# Mutational analysis of a nanobody designed against an ArnR1-like protein

The target was an archaeal ArnR1-like winged helix-turn-helix domain-containing protein, possibly a single domain of it: MSYHRTLSDAKLSILNAIYKSGGFVNSLEELVDLTGYDKAQLSYHINGSADSKGLVELGLVDVVRQERGRLGVKLTALGKIFLTGREN

The starting binder was a nanobody (VHH) of 118 residues: QVQLVESGGGLVQPGGSLRLSCAASGFTFSNNIDIWVRQAPGKGPEWIAYIYNGRVGFRDDSTKGRFTISRDNAKNTLYLQMTSLKPEDTALYYCARLDRGTDRPYYRGPGTQVTVSS

The site included a hydrophobic helical patch (target L78, I81 and F82) and the target's N-terminal strand. All three complementarity-determining regions (CDRs) of the nanobody met the patch, and CDR3 also ran alongside the strand. Numbering is sequential along each chain, and all mutations were in the binder. The structures and binding outcomes described here came from computational prediction and were not measured. Each variant was compared with the working design, the best one up to that point.

1. The first variant combined I33V in CDR1 with Y107S in CDR3. I33 had rested against target L78, I81 and F82, and Y107 against target H4. Predicted binding was reduced, and the starting sequence remained the working design. The variant could not be placed reliably on the target. Both mutations shortened a contacting side chain and may have loosened the packing, but their effects were not separated.

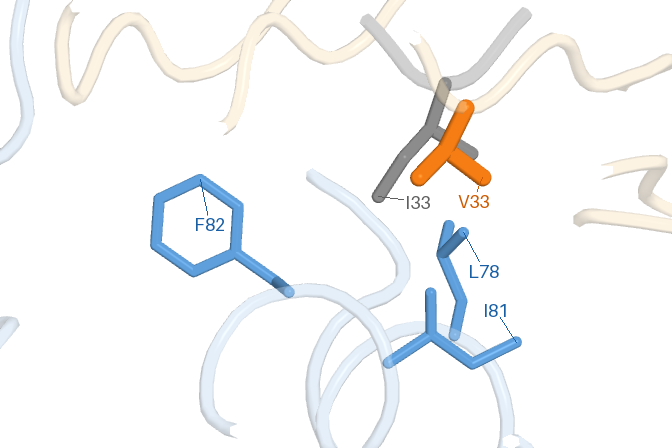
I33V beside target L78, I81 and F82, with the old side chain in gray, the new one in orange and target residues in blue. In every panel, a dashed line is a polar contact in that particular model; the text counts only contacts that most of the models share.

2. R100K and Y106H were made together in CDR3. R100 had hydrogen-bonded to the backbone of target I81, F82 and L83, while Y106 paired with the backbone of target R5 and touched target L58. The variant underperformed in silico and was dropped. It had no dependable binding geometry. Lysine keeps the charge of arginine but lacks its broad array of hydrogen-bond donors, and histidine offers less surface than tyrosine, so either change could have been responsible.

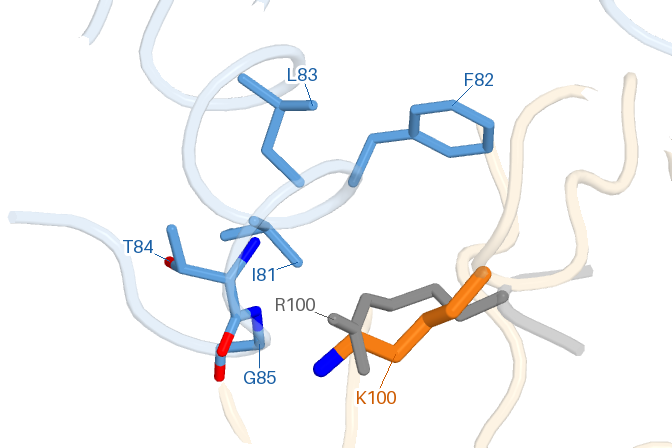
R100K near target I81 through G85, with the variant superimposed on the earlier design's pose.

3. R100F alone put an aromatic ring in place of the arginine, which had lain against target F82, T84 and G85 at the end of a helix. Computed binding went down, and arginine was retained. No reliable complex emerged. The last turn of a helix exposes backbone carbonyls, and a phenyl ring cannot donate hydrogen bonds to them, which probably accounted for the loss.

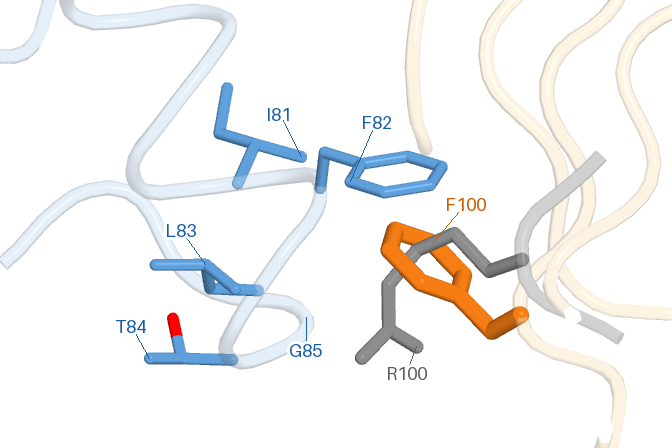
R100F with target I81, F82, L83, T84 and G85.

4. D103K and R104Y changed adjacent CDR3 residues. D103 had only grazed target T6 and L7, whereas R104 made a backbone hydrogen bond with target L7 and contacted target F82. Predicted binding improved, and the variant became the working design. Y104 lay against target L12 and F82, K103 remained peripheral, and binder P105 lost its packing against target H4. The added hydrophobic contact may have helped, although neither mutation could be credited individually.

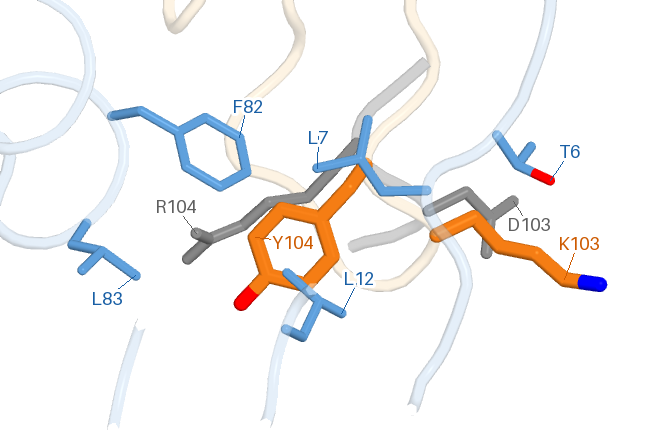
R104Y and D103K with target T6, L7, L12, F82 and L83.

5. R100Y placed tyrosine where arginine had bonded to the backbone of target I81, F82 and L83. The result was a large predicted loss, and the mutation was discarded. The modelled complex was too uncertain to assign contacts. A single hydroxyl on a rigid ring presumably could not replace a charged group able to reach several carbonyls at once.

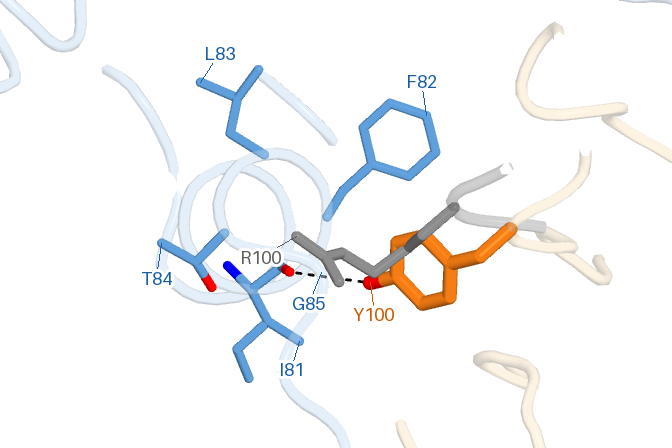
R100Y beside target I81 through G85.

6. R100S was paired with K103L. R100 had engaged the end of the target helix, while K103 only brushed target T6 and L7. Computed binding fell sharply, leaving the working design as it was. No trustworthy pose was obtained. Serine was probably too short to span the distance that arginine did, in keeping with the other losses at this position, though K103L may have contributed.

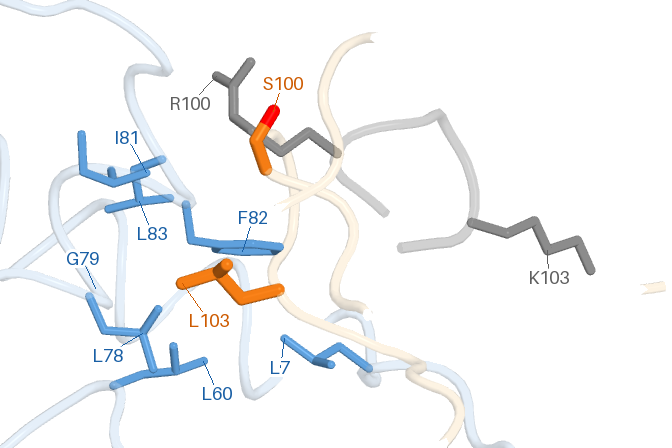
R100S and K103L superimposed on the earlier design's pose, with target residues including L7, I81, F82 and L83.

7. Y50V and R55Y altered CDR2. Y50 had covered target A77, L78 and I81, and R55 had hydrogen-bonded to the backbone of target G85. The pair was predicted to destabilize the complex severely and was not kept. The binder's position became uncertain. Valine may have left the hydrophobic patch partly uncovered, or tyrosine may have failed to replace the arginine's polar contact.

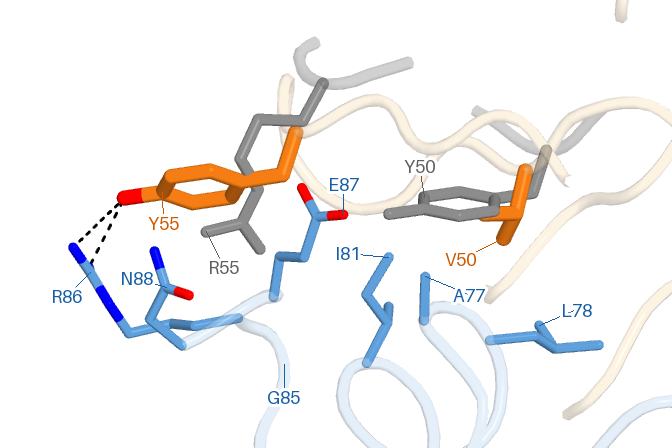
Y50V and R55Y with target A77, L78, I81 and G85 through N88.

8. P105Q replaced a CDR3 proline that made only glancing contact with target R5 and T6. This variant outperformed the working design in silico and took its place. Q105 both packed against and hydrogen-bonded to target H4. Elsewhere, binder W47 gained contact with target A77, and binder L98 with target L78. Glutamine likely suited the polar histidine, and removing proline may also have eased the loop's fit along the target strand.

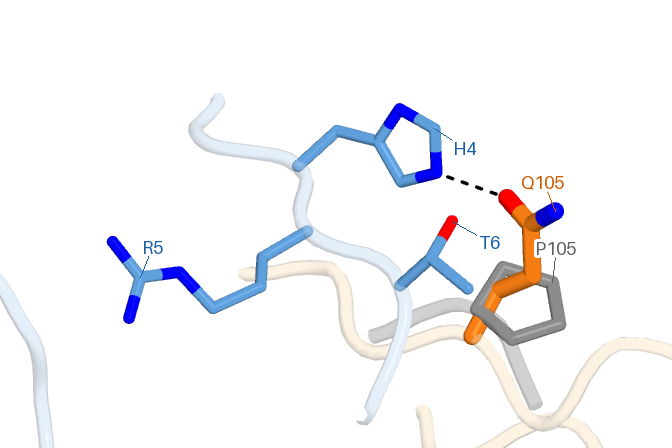
P105Q alongside target H4, R5 and T6.

9. L98Y enlarged a CDR3 residue that had sat against target L78 and F82. Computed binding went up, and the mutation was carried forward. Y98 kept both contacts, reached target L60 and formed a hydrogen bond to the backbone of target L58. Binder Y106 also gained packing against target R5. Tyrosine appeared to suit this spot because its ring covered more hydrophobic surface while its hydroxyl found a backbone partner.

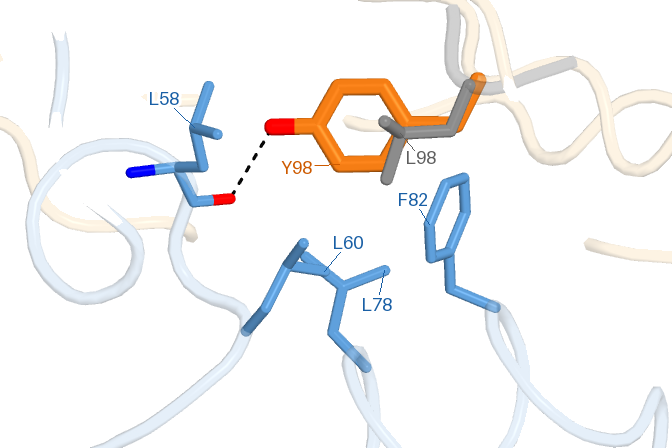
L98Y among target L58, L60, L78 and F82.

10. N53G removed a CDR2 side chain that had no consistent contact with the target. Predicted binding was essentially unchanged, so the working design kept N53. Glycine made no stable contact either. Binder R55 gained a hydrogen bond to the backbone of target G85, while binder W47 lost contact with target A77. Position 53 probably lay too far from the interface to matter much.

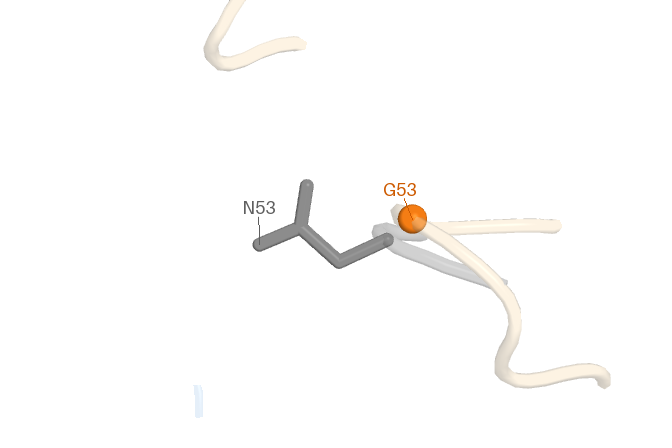
N53G, with no target residue near enough to be drawn.

11. V56I added a methyl group to a CDR2 residue that only skimmed target E87. Computed binding stayed about level, and the mutation was not adopted. I56 was just as marginal, and binder R55 and W47 shifted their contacts as in the preceding variant. Extra hydrophobic bulk presumably had little to offer beside a charged glutamate.

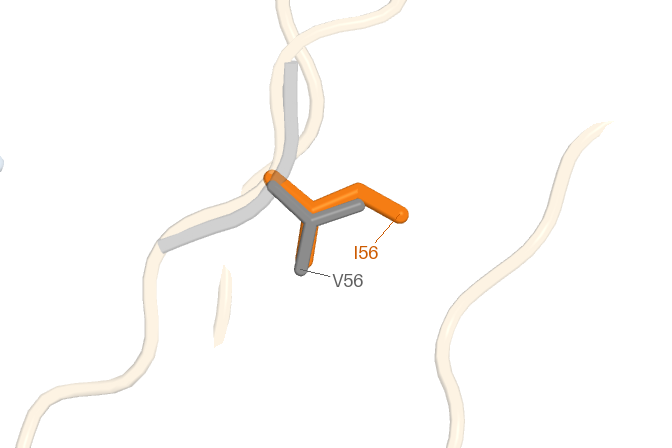
V56I, with no target residue within drawing range.

12. D99S and Y107Q were introduced together in CDR3. D99 had made scant contact with target F82, and Y107 had leaned on target H4. The outcome was a predicted gain, and both mutations entered the working design. The new residues had much the same contacts as the old ones, but their neighbors changed: binder K103 now met target T6, and binder Y104 packed against target L83 and bonded to its backbone. Binder W47, R100 and P110 lost interactions with target A77, I81 and M1, respectively. The loop may have settled differently, although the contacts did not identify which mutation helped.

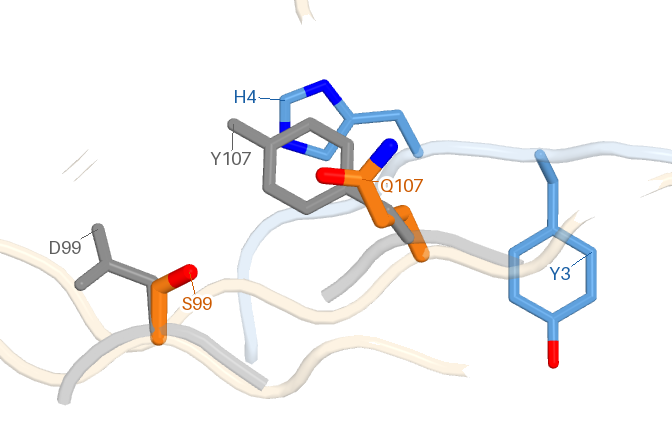
Y107Q and D99S with target Y3 and H4.

13. Y104R restored the starting residue at this position. Y104 had contacted target L7, L12, F82 and L83, with hydrogen bonds to the backbone of L7 and L83. The variant performed about equally in silico, and tyrosine stayed. R104 kept the backbone bond to target L7 and the packing against L12 and F82, but did not engage L83. Among other gains, binder R100 recovered its bond to target I81. The long aliphatic stem of arginine could apparently stand in for the ring, a further reason not to attribute the outcome of variant 4 to tyrosine alone.

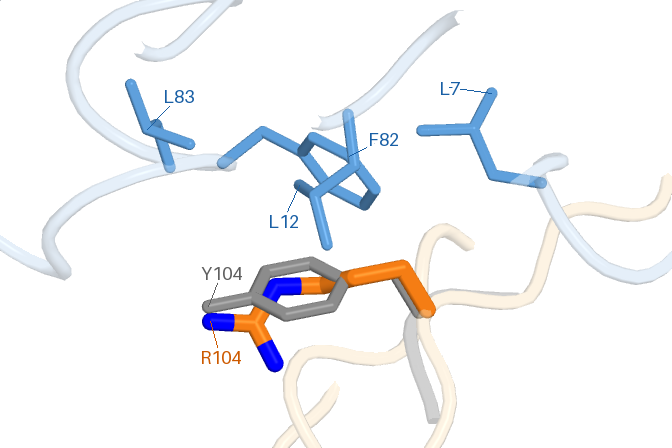
Y104R with target L7, L12, F82 and L83.

14. Y104D and Y106W replaced two CDR3 tyrosines. Y104 had occupied the hydrophobic surface around target L12 and F82. Y106 had touched target Y3, R5, L7 and L58 while pairing with the R5 backbone. Predicted binding was greatly reduced, and both tyrosines were retained. The variant gave no reliable arrangement to inspect. A short, charged aspartate was probably ill suited to nonpolar surroundings, and tryptophan may have crowded the target strand.

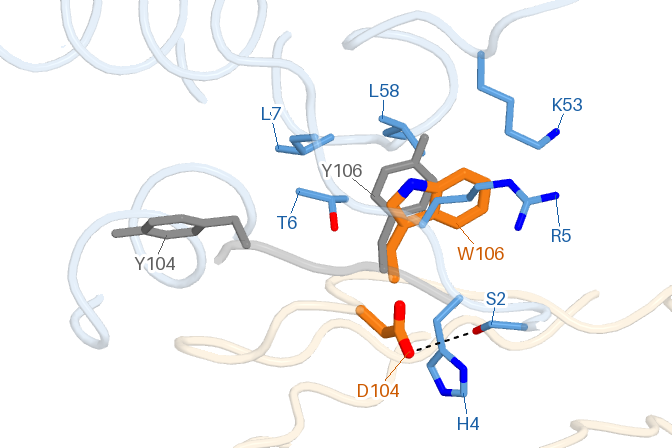
Y106W and Y104D with target S2, H4 through L7, K53 and L58.

15. Y104V substituted a small, branched side chain for the ring that had spanned target L7, L12, F82 and L83. The variant underperformed by a wide margin in silico and was set aside. V104 still touched target L7, L12 and F82 and kept the L7 backbone bond, but no longer reached L83. Binder R100 lost its bond to target T84 and its contact with G85 while regaining the bond to I81, and binder K103 parted from target T6. Because arginine at position 104 had also given up target L83 without penalty, a likelier explanation was that valine's short, branched shape disturbed the surrounding loop.

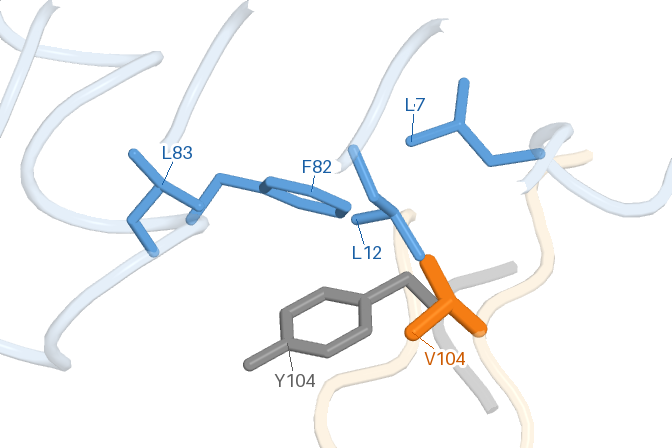
Y104V beside target L7, L12, F82 and L83.

16. Y98M and Y104M exchanged two rings for flexible hydrophobic chains. Y98 had contacted target L60, L78 and F82 and bonded to the L58 backbone, while Y104 had engaged target L7, L12, F82 and L83. Computed binding went down, and neither mutation was kept. M98 preserved the packing but lost the hydrogen bond. M104 retained the backbone bond to target L7 but packed only against L12 and F82, and binder Y106 lost packing against target R5 and L7. Hydrophobic contact alone seemed insufficient at one or both positions.

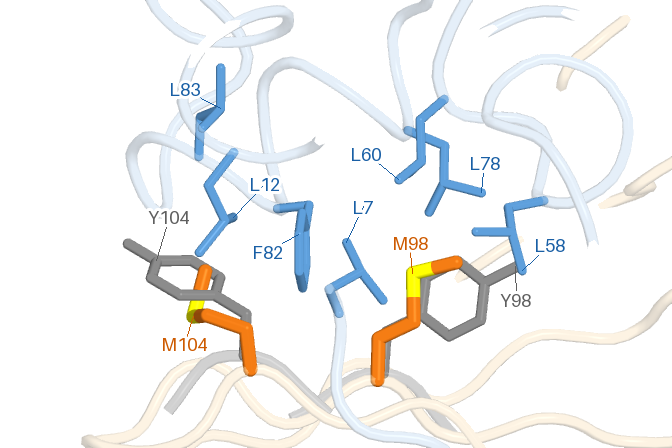
Y104M and Y98M with target L7, L12, L58, L60, L78, F82 and L83.

The best design overall was variant 12, which carried L98Y, D99S, D103K, R104Y, P105Q and Y107Q. Its interface was modelled with confidence, and its predicted binding was greatly improved over the start.

Final sequence: QVQLVESGGGLVQPGGSLRLSCAASGFTFSNNIDIWVRQAPGKGPEWIAYIYNGRVGFRDDSTKGRFTISRDNAKNTLYLQMTSLKPEDTALYYCARYSRGTKYQYQRGPGTQVTVSS

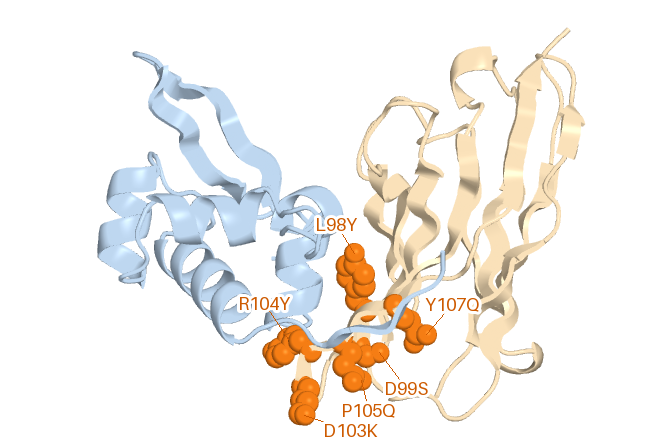
The final complex, with the target in pale blue, the binder in pale orange and side chains that differ from the start as orange spheres.

Taken together, the predictions favored a binder that covered the target's hydrophobic patch and hydrogen-bonded to the backbone around it. The clearest preference was for arginine at binder position 100, at the end of the target helix, since every variant that replaced it fared worse. Tyrosine was favored at position 98, where it combined packing against target L60, L78 and F82 with a backbone hydrogen bond. Position 104 accepted tyrosine or arginine, both long side chains with polar tips that could lie across target L12 and F82.

Along the target strand, the predictions favored glutamine over proline at binder position 105, next to target H4, with binder Y106 maintaining the backbone pairing. Binder I33 and Y50 supplied hydrophobic cover and R55 a salt bridge to target E87, although these three and Y106 were mutated only in pairs. The changes tried at binder positions 53 and 56 made little difference. The predictions argued against aromatic residues at position 100 and valine at position 104 and, less conclusively, against aspartate at 104 or smaller side chains over the hydrophobic patch.